# A nanobody against D,D-heptose 1,7-bisphosphate phosphatase

A phenylalanine on one of the target's helices, contacted by a tyrosine, a tryptophan and another phenylalanine from the binder, was the landmark of this site. The target was a D,D-heptose 1,7-bisphosphate phosphatase from the Bacteroidota/Chlorobiota group, and the binder was a nanobody. All structures and binding outcomes described here were computed rather than measured.

Target sequence: MTRAVFLDRDGTINKEVNYLTRIEDLVIPEDVPPTLKRFKDLGFLNIIITNQSGIARGYLTTDALAEINSEIRRRLFGFYGQELIDAVYFSPFHPNGSIPEYKISSNCRKPGTGMIDRAVKEFDIDLSGSFLIGDSYSDMLCAQNAGVRSILLLAGHGQSAYKKCIEDNIQIDFFTEKISGSIMFIERKIKSDKFDKSHS

Starting nanobody: DVQLVESGGGLVQAGGSLRLSCAASGFTVSSENMYWGRQAPGKGREWVSGIFPSGSFTAYASSVKGRFTISRDNAKNTLYLQMNNLKPEDTALYYCARLYTDPLTESIYWGQGTQVTVSS

Co-folded model of the target and the binder:
């Protein structure tokens, strides 16, 4: 079975700008490329799971989303000559959207686990050996719902997400300011996981 | 409907050259992220090169930079890999790949591969 790092896009891979719709607004923090590279070197799939309710709200199209994701992949590939993103799953749905096709409630939208469930089926993922990194309450609750170890980034929406998680008694396994801070936590968990398997 | 057909592999002497082709159907090569990857016997698959829609930006793995060139011919809807100064360690099954998109998912779709064997 394969292990994955599930990653929110906005506020995790790229800087949060509240409905990223234009490539000129795309900012990838400098510690993101080497951190994603390290995850690949450790044997993980890097899988983006992102709520894109801007599509339901009419702020961008699925074609525009594809263009933005392609630019993200281009910039990341340029660092190491390597594709750092193994898959992207997105939810265009929101019950309060303006576009009829997307104006629904869906388990695909985080904190629902639909995007994780699809990735597990496609890649045969071991969730117990996997992680979810995000900056929001819906990310942390999605990780809890899926039984995936959670890492909260305190940048972006992370400070308010932290407070709400504490209030609602939502599990957070690790938190850090920058995504690069997650590496030592993941490395320690890998060692612990290997030890347990070798003694079972 | 979507197909990636690699060709141009074969046996070549060290220091030689080969040009791989990837004929694409069911989509437009110039509008998608396209890649070459390779897998040596008993090893994992590794990335070789990528070419991207905007401005024909290209990138290479350090092991092939300066020796390999990725390109595309939009009129033929075909991706190429020009391989120069080949070394025995370049021996591998070479795959064309595209960024696969369905309504809610993006992932990498790999072709079947073409064998390159570099003799010392």
């Amino acid at each position: 079975m394969t292990r994955a790092v599930f990653l929110d896009r906005d506020g995790t891979i790229n800087k949060e700008v509240n409905y990223l719709t234009r490539i000129e607004d795309l900012v990838i923090p400098e510690d993101v490329p080497p951190t994603l590279k390290r995850f690949k070197d450790l044997g993980f799939l890097n899988i983006i799971i992102t709520n894109q309710s801007g599509i339901a709200r009419g702020y961008l199209t699925t074609d525009a989303l594809a263009e933005i994701n392609s630019e993200i992949r281009r910039r990341l590939f340029g660092f190491y000559g390597q594709e750092l993103i193994d898959a992207v799953y997105f939810s265009p749905f929101h019950p309060n959207g303006s576009i009829p096709e997307y104006k629904i409630s869906s388990n695909c939208r985080k904190p629902g686990t639909g995007m994780i469930d699809r990735a597990v089926k496609e890649f045969d993922i071991d969730l117990s050996g996997s992680f979810l990194i995000g900056d929001s309450y819906s990310d942390m609750l999605c990780a809890q719902n899926a039984g995936v170890r959670s890492i909260l980034l305190l940048a972006g929406h992370g400070q308010s997400a932290y407070k709400k998680c504490i209030e609602d008694n939502i599990q957070i396994d690790f938190f850090t300011e920058k995504i690069s801070g997650s590496i030592m936590f993941i490395e320690r968990k890998i060692k612990s996981d290997k030890f347990d398997k070798s003694h079972s | 409907d979507v197909q990636l057909v690699e060709s141009g592999g074969g046996l070549v002497q060290a220091g030689g050259s080969l040009r791989l082709s990837c004929a694409a159907s069911g989509f437009t090569v110039s509008s998608e992220n396209m890649y070459w990857g390779r897998q040596a016997p008993g090893k994992g698959r590794e990335w070789v090169s990528g070419i991207f829609p905007s401005g024909s930006f290209t990138a290479y793995a350090s092991s092939v930079k300066g020796r390999f060139t990725i390109s595309r011919d939009n009129a033929k809807n075909t991706l190429y890999l020009q391989m120069n100064n080949l070394k025995p360690e370049d021996t591998a099954l070479y795959y064309c790949a595209r960024l696969y998109t369905d309504p809610l998912t993006e992932s990498i779709y790999w072709g079947q591969g073409t064998q390159v064997t570099v003799s010392s």

Residues are numbered sequentially along each chain, without an antibody numbering scheme. In the starting design, the first lead, binder Y35, W47, F52 and A59 gathered around that phenylalanine, target F77. CDR3 ran alongside a target strand, forming backbone hydrogen bonds with its V88 and F90.

## Trial 1: S54R

The CDR2 mutation S54R was predicted to boost binding greatly, and the variant became the current lead. Serine had only grazed target E71 and R74, whereas arginine rested against target I23. Its greater length probably let it cover surface beyond the reach of serine.

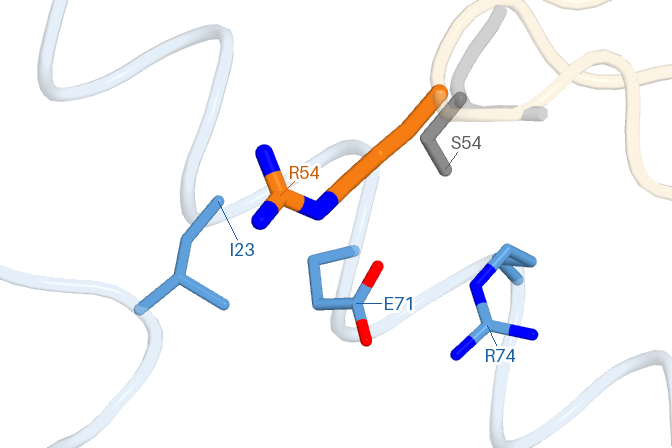
Binder S54R near target I23, E71 and R74, with the old side chain gray, the new one orange and target residues blue. Throughout, dashed lines are the polar contacts of just the one model drawn; some don't hold up in repeat predictions, and the text doesn't count them.

## Trial 2: F57M

F57M, also in CDR2, scored about level with the current lead and was not kept. The phenylalanine had lain against target R74 and G78, and methionine retained only the R74 contact. A flexible nonpolar chain apparently served about as well as a ring here.

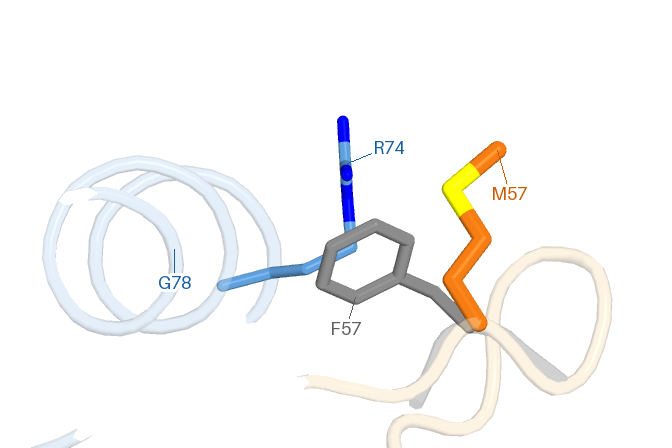
Binder F57M beside target R74 and G78.

## Trial 3: L104K

With L104K in CDR3, the design scored far below the current lead. Leucine had nestled among target F90, P92, F93 and R118 while its backbone hydrogen-bonded to that of F90. The variant could not be placed reliably on the target. A positive charge was probably unwelcome in a largely nonpolar patch bordered by an arginine.

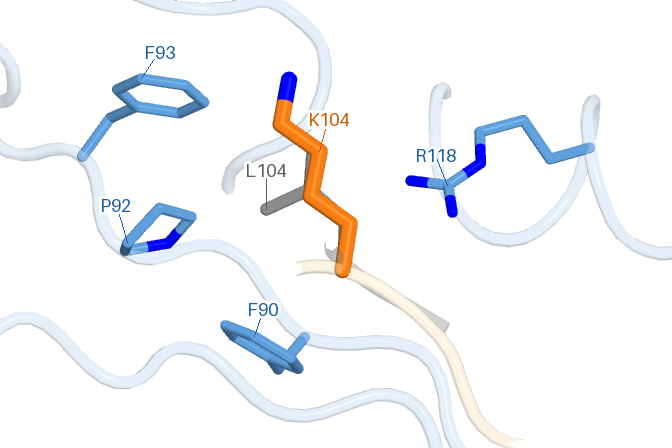
Binder L104K with target F90, P92, F93 and R118.

## Trial 4: E106V

E106V in CDR3 was predicted to diminish binding sharply. The glutamate had formed a salt bridge with target R73 and a hydrogen bond with N69, and it both touched V88 and paired with its backbone. No dependable binding geometry emerged for the variant. Valine can supply neither polar side-chain interaction, which likely explained the loss.

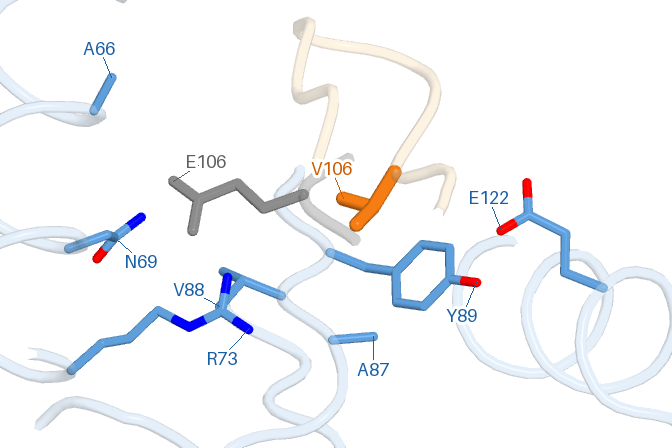
Binder E106V among target residues including N69, R73 and V88.

## Trial 5: Y35W

The CDR1 mutation Y35W scored far below the current lead. Tyrosine had leaned on target F77 and E83 and hydrogen-bonded to the latter, while the tryptophan variant's position remained uncertain. The larger indole lacks the hydroxyl and may have been unable to satisfy both partners at once.

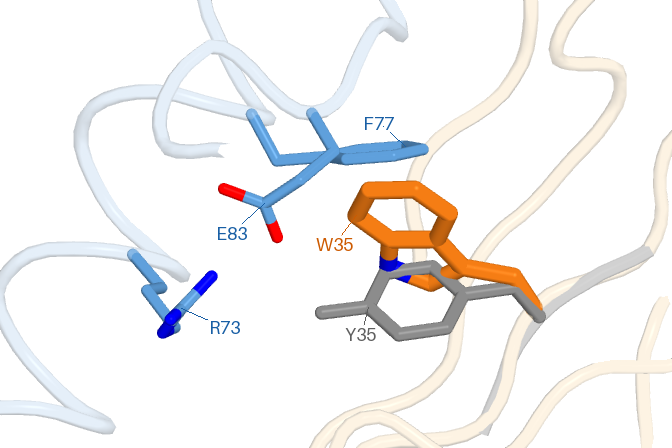
Binder Y35W laid onto the earlier design's pose, with target R73, F77 and E83.

## Trial 6: F52H

A large drop in predicted binding followed F52H in CDR2. Phenylalanine had pressed against target R74 and F77, and the variant gave no trustworthy complex. Although histidine is also aromatic, it is smaller and more polar, and it was plausibly a poorer cover for that surface.

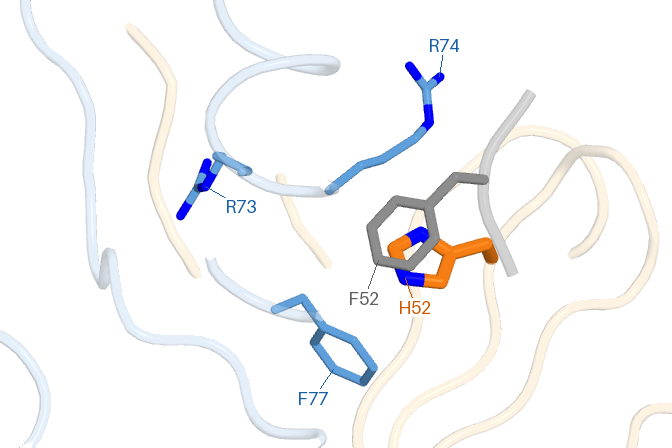
Binder F52H near target R73, R74 and F77.

## Trial 7: G50L

G50L in CDR2 was predicted to diminish binding severely. Glycine had made only glancing contact with target F77, and with leucine the binding mode was unresolved. Binder residues already surrounded F77, so there may have been no room for another side chain.

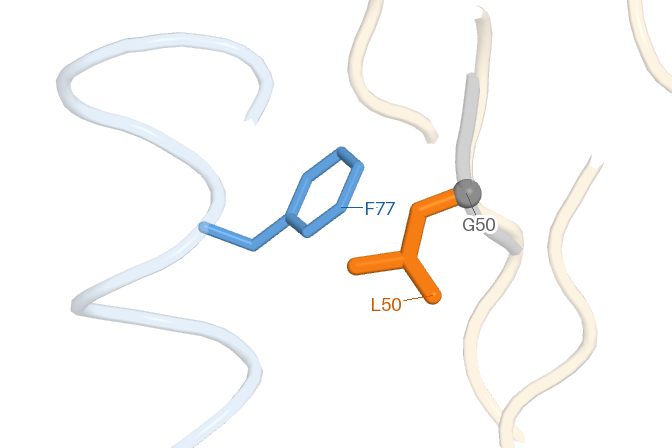
Binder G50L laid onto the earlier design's pose, beside target F77.

## Trial 8: L104I and S107N

Together, the CDR3 mutations L104I and S107N scored far below the current lead, which still carried only S54R. L104 had contacted target F90, P92, F93 and R118, while S107 had merely brushed target D86 and E122. The double variant had no reliable placement. Isoleucine branches close to the backbone and might have disturbed the pairing with F90, but neither mutation was tested alone.

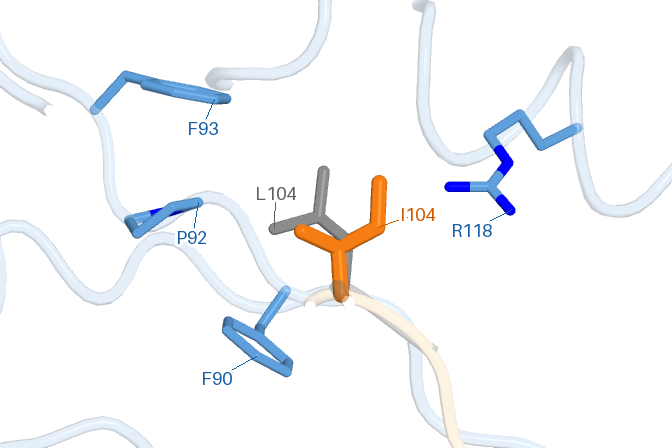
Binder L104I with target F90, P92, F93 and R118.

## Trial 9: G55D and S56G

The CDR2 pair G55D and S56G scored above the current lead, and both were carried forward. Neither original residue had held a steady target contact. D55 now formed a salt bridge with target R74, while G56 remained unengaged. The charge pair offered a reasonable explanation, although the glycine could also have helped by changing the loop's shape.

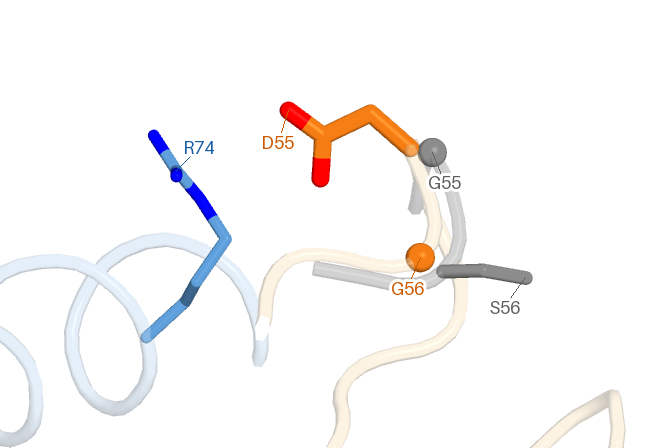
Binder G55D and S56G near target R74.

## Trial 10: R54D

Reversing a CDR2 charge with R54D was predicted to diminish binding greatly. In the current lead, R54 was now modelled in a salt bridge with target E71, and aspartate put a negative charge beside that same glutamate. Attraction had presumably become repulsion. Arginine's advantage over both serine and aspartate suggested a preference for length and positive charge.

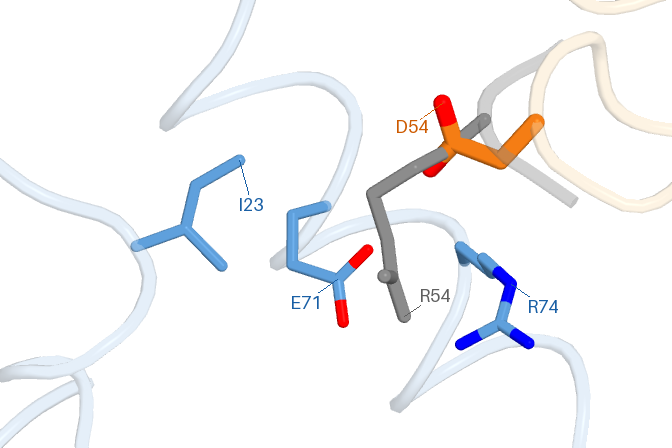
Binder R54D with target I23, E71 and R74.

## Trial 11: L104Y

L104Y in CDR3 left predicted binding essentially unchanged, so leucine stayed. Tyrosine preserved the backbone hydrogen bond to target F90 and the contacts with F90 and P92. It also reached F93, which leucine did not in this lead, and binder Y35 gained contact with target E83. These additions brought no evident benefit, but the patch seemed to accept an uncharged ring much more readily than lysine.

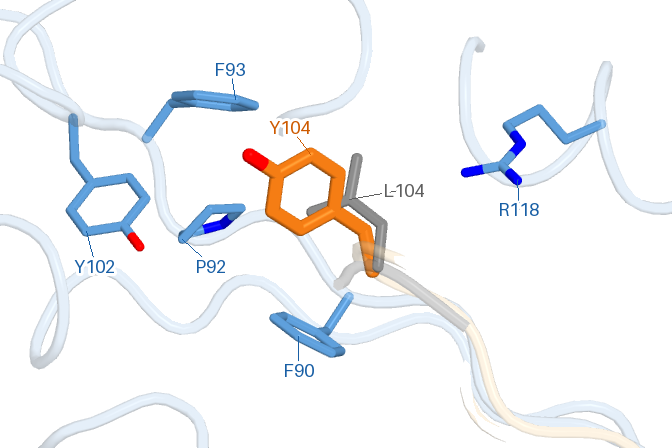
Binder L104Y among target F90, P92, F93, Y102 and R118.

## Trial 12: S107L

S107L in CDR3 was predicted to boost binding and joined the current lead. Where serine had skimmed target D86 and E122, leucine settled against E122 and F123. Covering the phenyl ring and the glutamate's carbon chain probably outweighed the accompanying loss of contact between binder W47 and target F77.

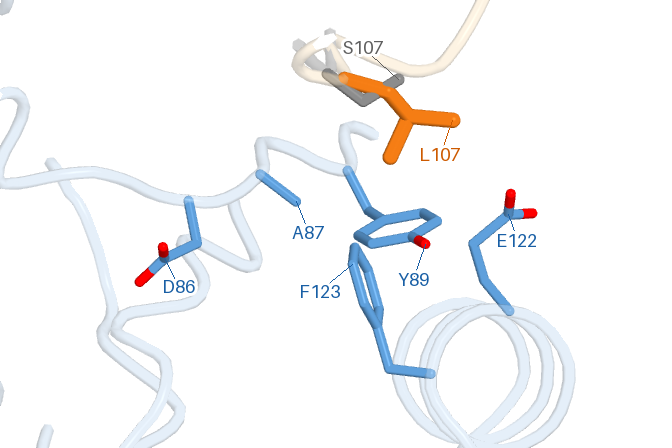
Binder S107L near target D86, A87, Y89, E122 and F123.

## Trial 13: I108R

The variant bearing I108R in CDR3 scored far below the current lead. Isoleucine had sat at the fringe of target R73, E83 and D86, and arginine yielded no convincing bound arrangement. With both positive and negative charges nearby, those faint contacts did not explain the loss.

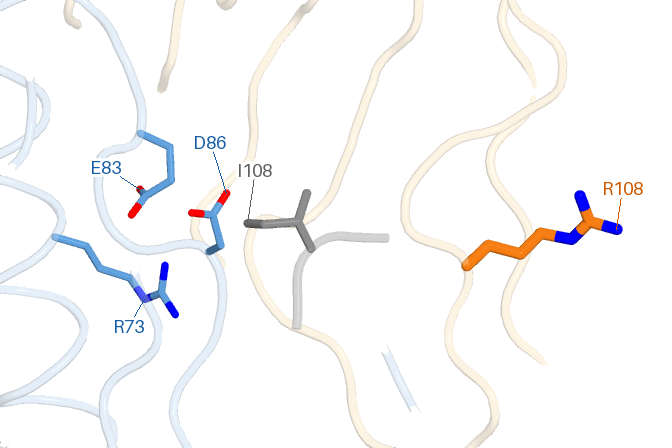
Binder I108R laid onto the earlier design's pose, with target R73, E83 and D86.

## Trial 14: G50Y

G50Y in CDR2 diminished predicted binding by a wide margin. Unlike glycine, which scarcely met target F77, tyrosine lay against both R74 and F77. However, binder F52 lost contact with target F77, binder R54 lost its salt bridge to E71, and binder F57 parted from G78. The ring appeared to gain its place at its neighbours' expense, consistent with the crowding inferred for G50L.

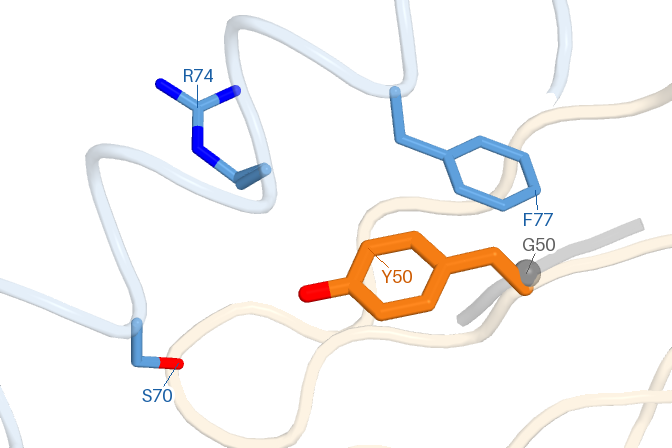
Binder G50Y beside target S70, R74 and F77.

## Trial 15: D102G

With D102G in CDR3, the design scored above the current lead and replaced it. Aspartate had made no lasting target contact, and glycine only brushed target F90. Nearby, binder T105 gained a hydrogen bond to the backbone of target V88, while L104 stopped packing against F90. The benefit may have been indirect, with glycine letting the loop adjust along the strand.

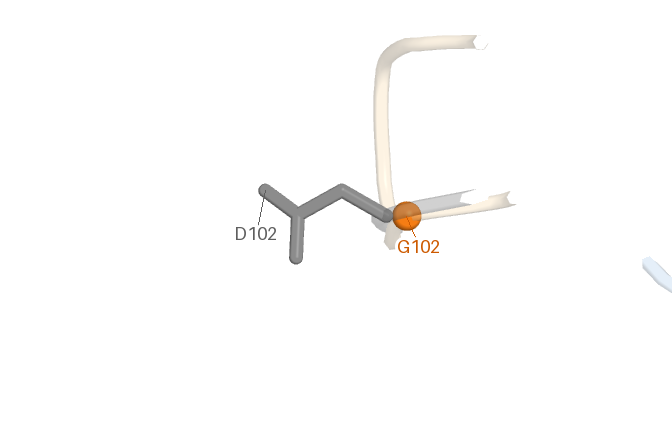
Binder D102G, with no target residue close enough to be drawn.

## Trial 16: P53V and L99P

Combining P53V in CDR2 with L99P in CDR3 was predicted to diminish binding steeply. P53 had lightly touched target S70 and L99 had rested on target R73, but neither replacement held a steady contact. The hydrogen bond from binder Y35 to target E83 and the salt bridge from binder E106 to R73 also disappeared. Binder L104 exchanged contact with target R118 for F90, and binder W47 regained F77. Proline may have distorted the base of CDR3, although the two mutations' effects could not be separated.

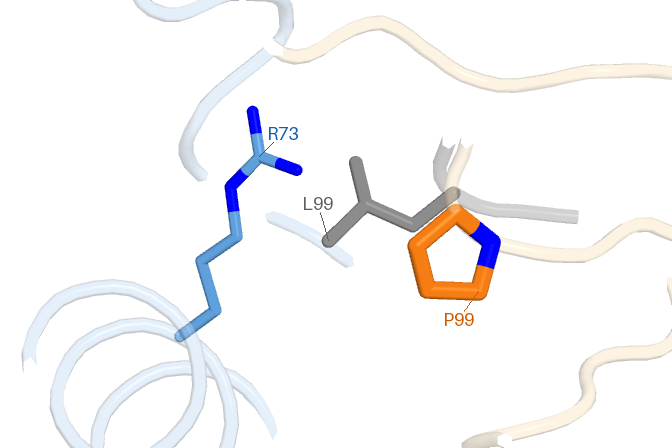
Binder L99P beside target R73.

## The design with S54R, G55D, S56G, D102G and S107L

The lead from trial 15 was the best of the series and scored far above the starting design. Its interface was predicted with confidence.

Final nanobody: DVQLVESGGGLVQAGGSLRLSCAASGFTVSSENMYWGRQAPGKGREWVSGIFPRDGFTAYASSVKGRFTISRDNAKNTLYLQMNNLKPEDTALYYCARLYTGPLTELIYWGQGTQVTVSS

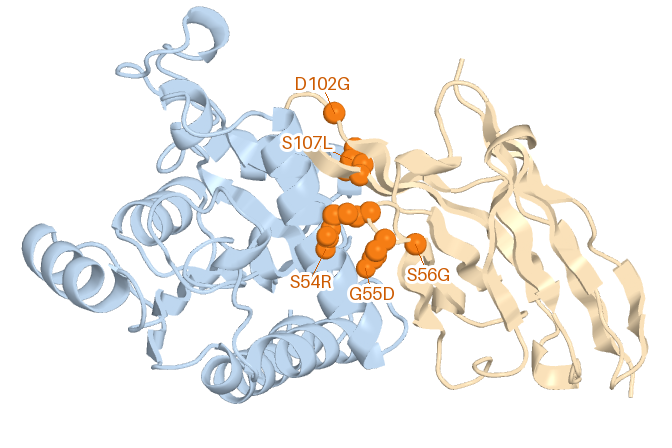
The whole final complex, with the target pale blue, the binder pale orange and side chains that differ from the start as orange spheres.

## What the predictions favored

Around target F77, the predictions favored tyrosine at binder position 35, which also hydrogen-bonded to target E83, and phenylalanine at 52. Glycine was preferred at 50, while 57 accepted phenylalanine or methionine. Arginine suited position 54, within reach of target I23 or E71. Binder D55 and G56 were favored as a pair, although the salt bridge to target R74 was not among the final contacts.

Along the target strand, they favored CDR3 backbone pairing with V88 and F90, supported by glutamate at binder position 106 for target N69 and R73. Leucine or tyrosine suited 104, leucine at 107 covered target E122 and F123, and glycine was preferred to aspartate at 102.

The changes to avoid, according to these predictions, were bulk at binder position 50, negative charge at 54, lysine at 104, valine at 106 and arginine at 108, along with the pairs L104I with S107N and P53V with L99P. Even the aromatic exchanges Y35W and F52H were strongly disfavored, suggesting that the surface around target F77 called for rings of a particular size and polarity.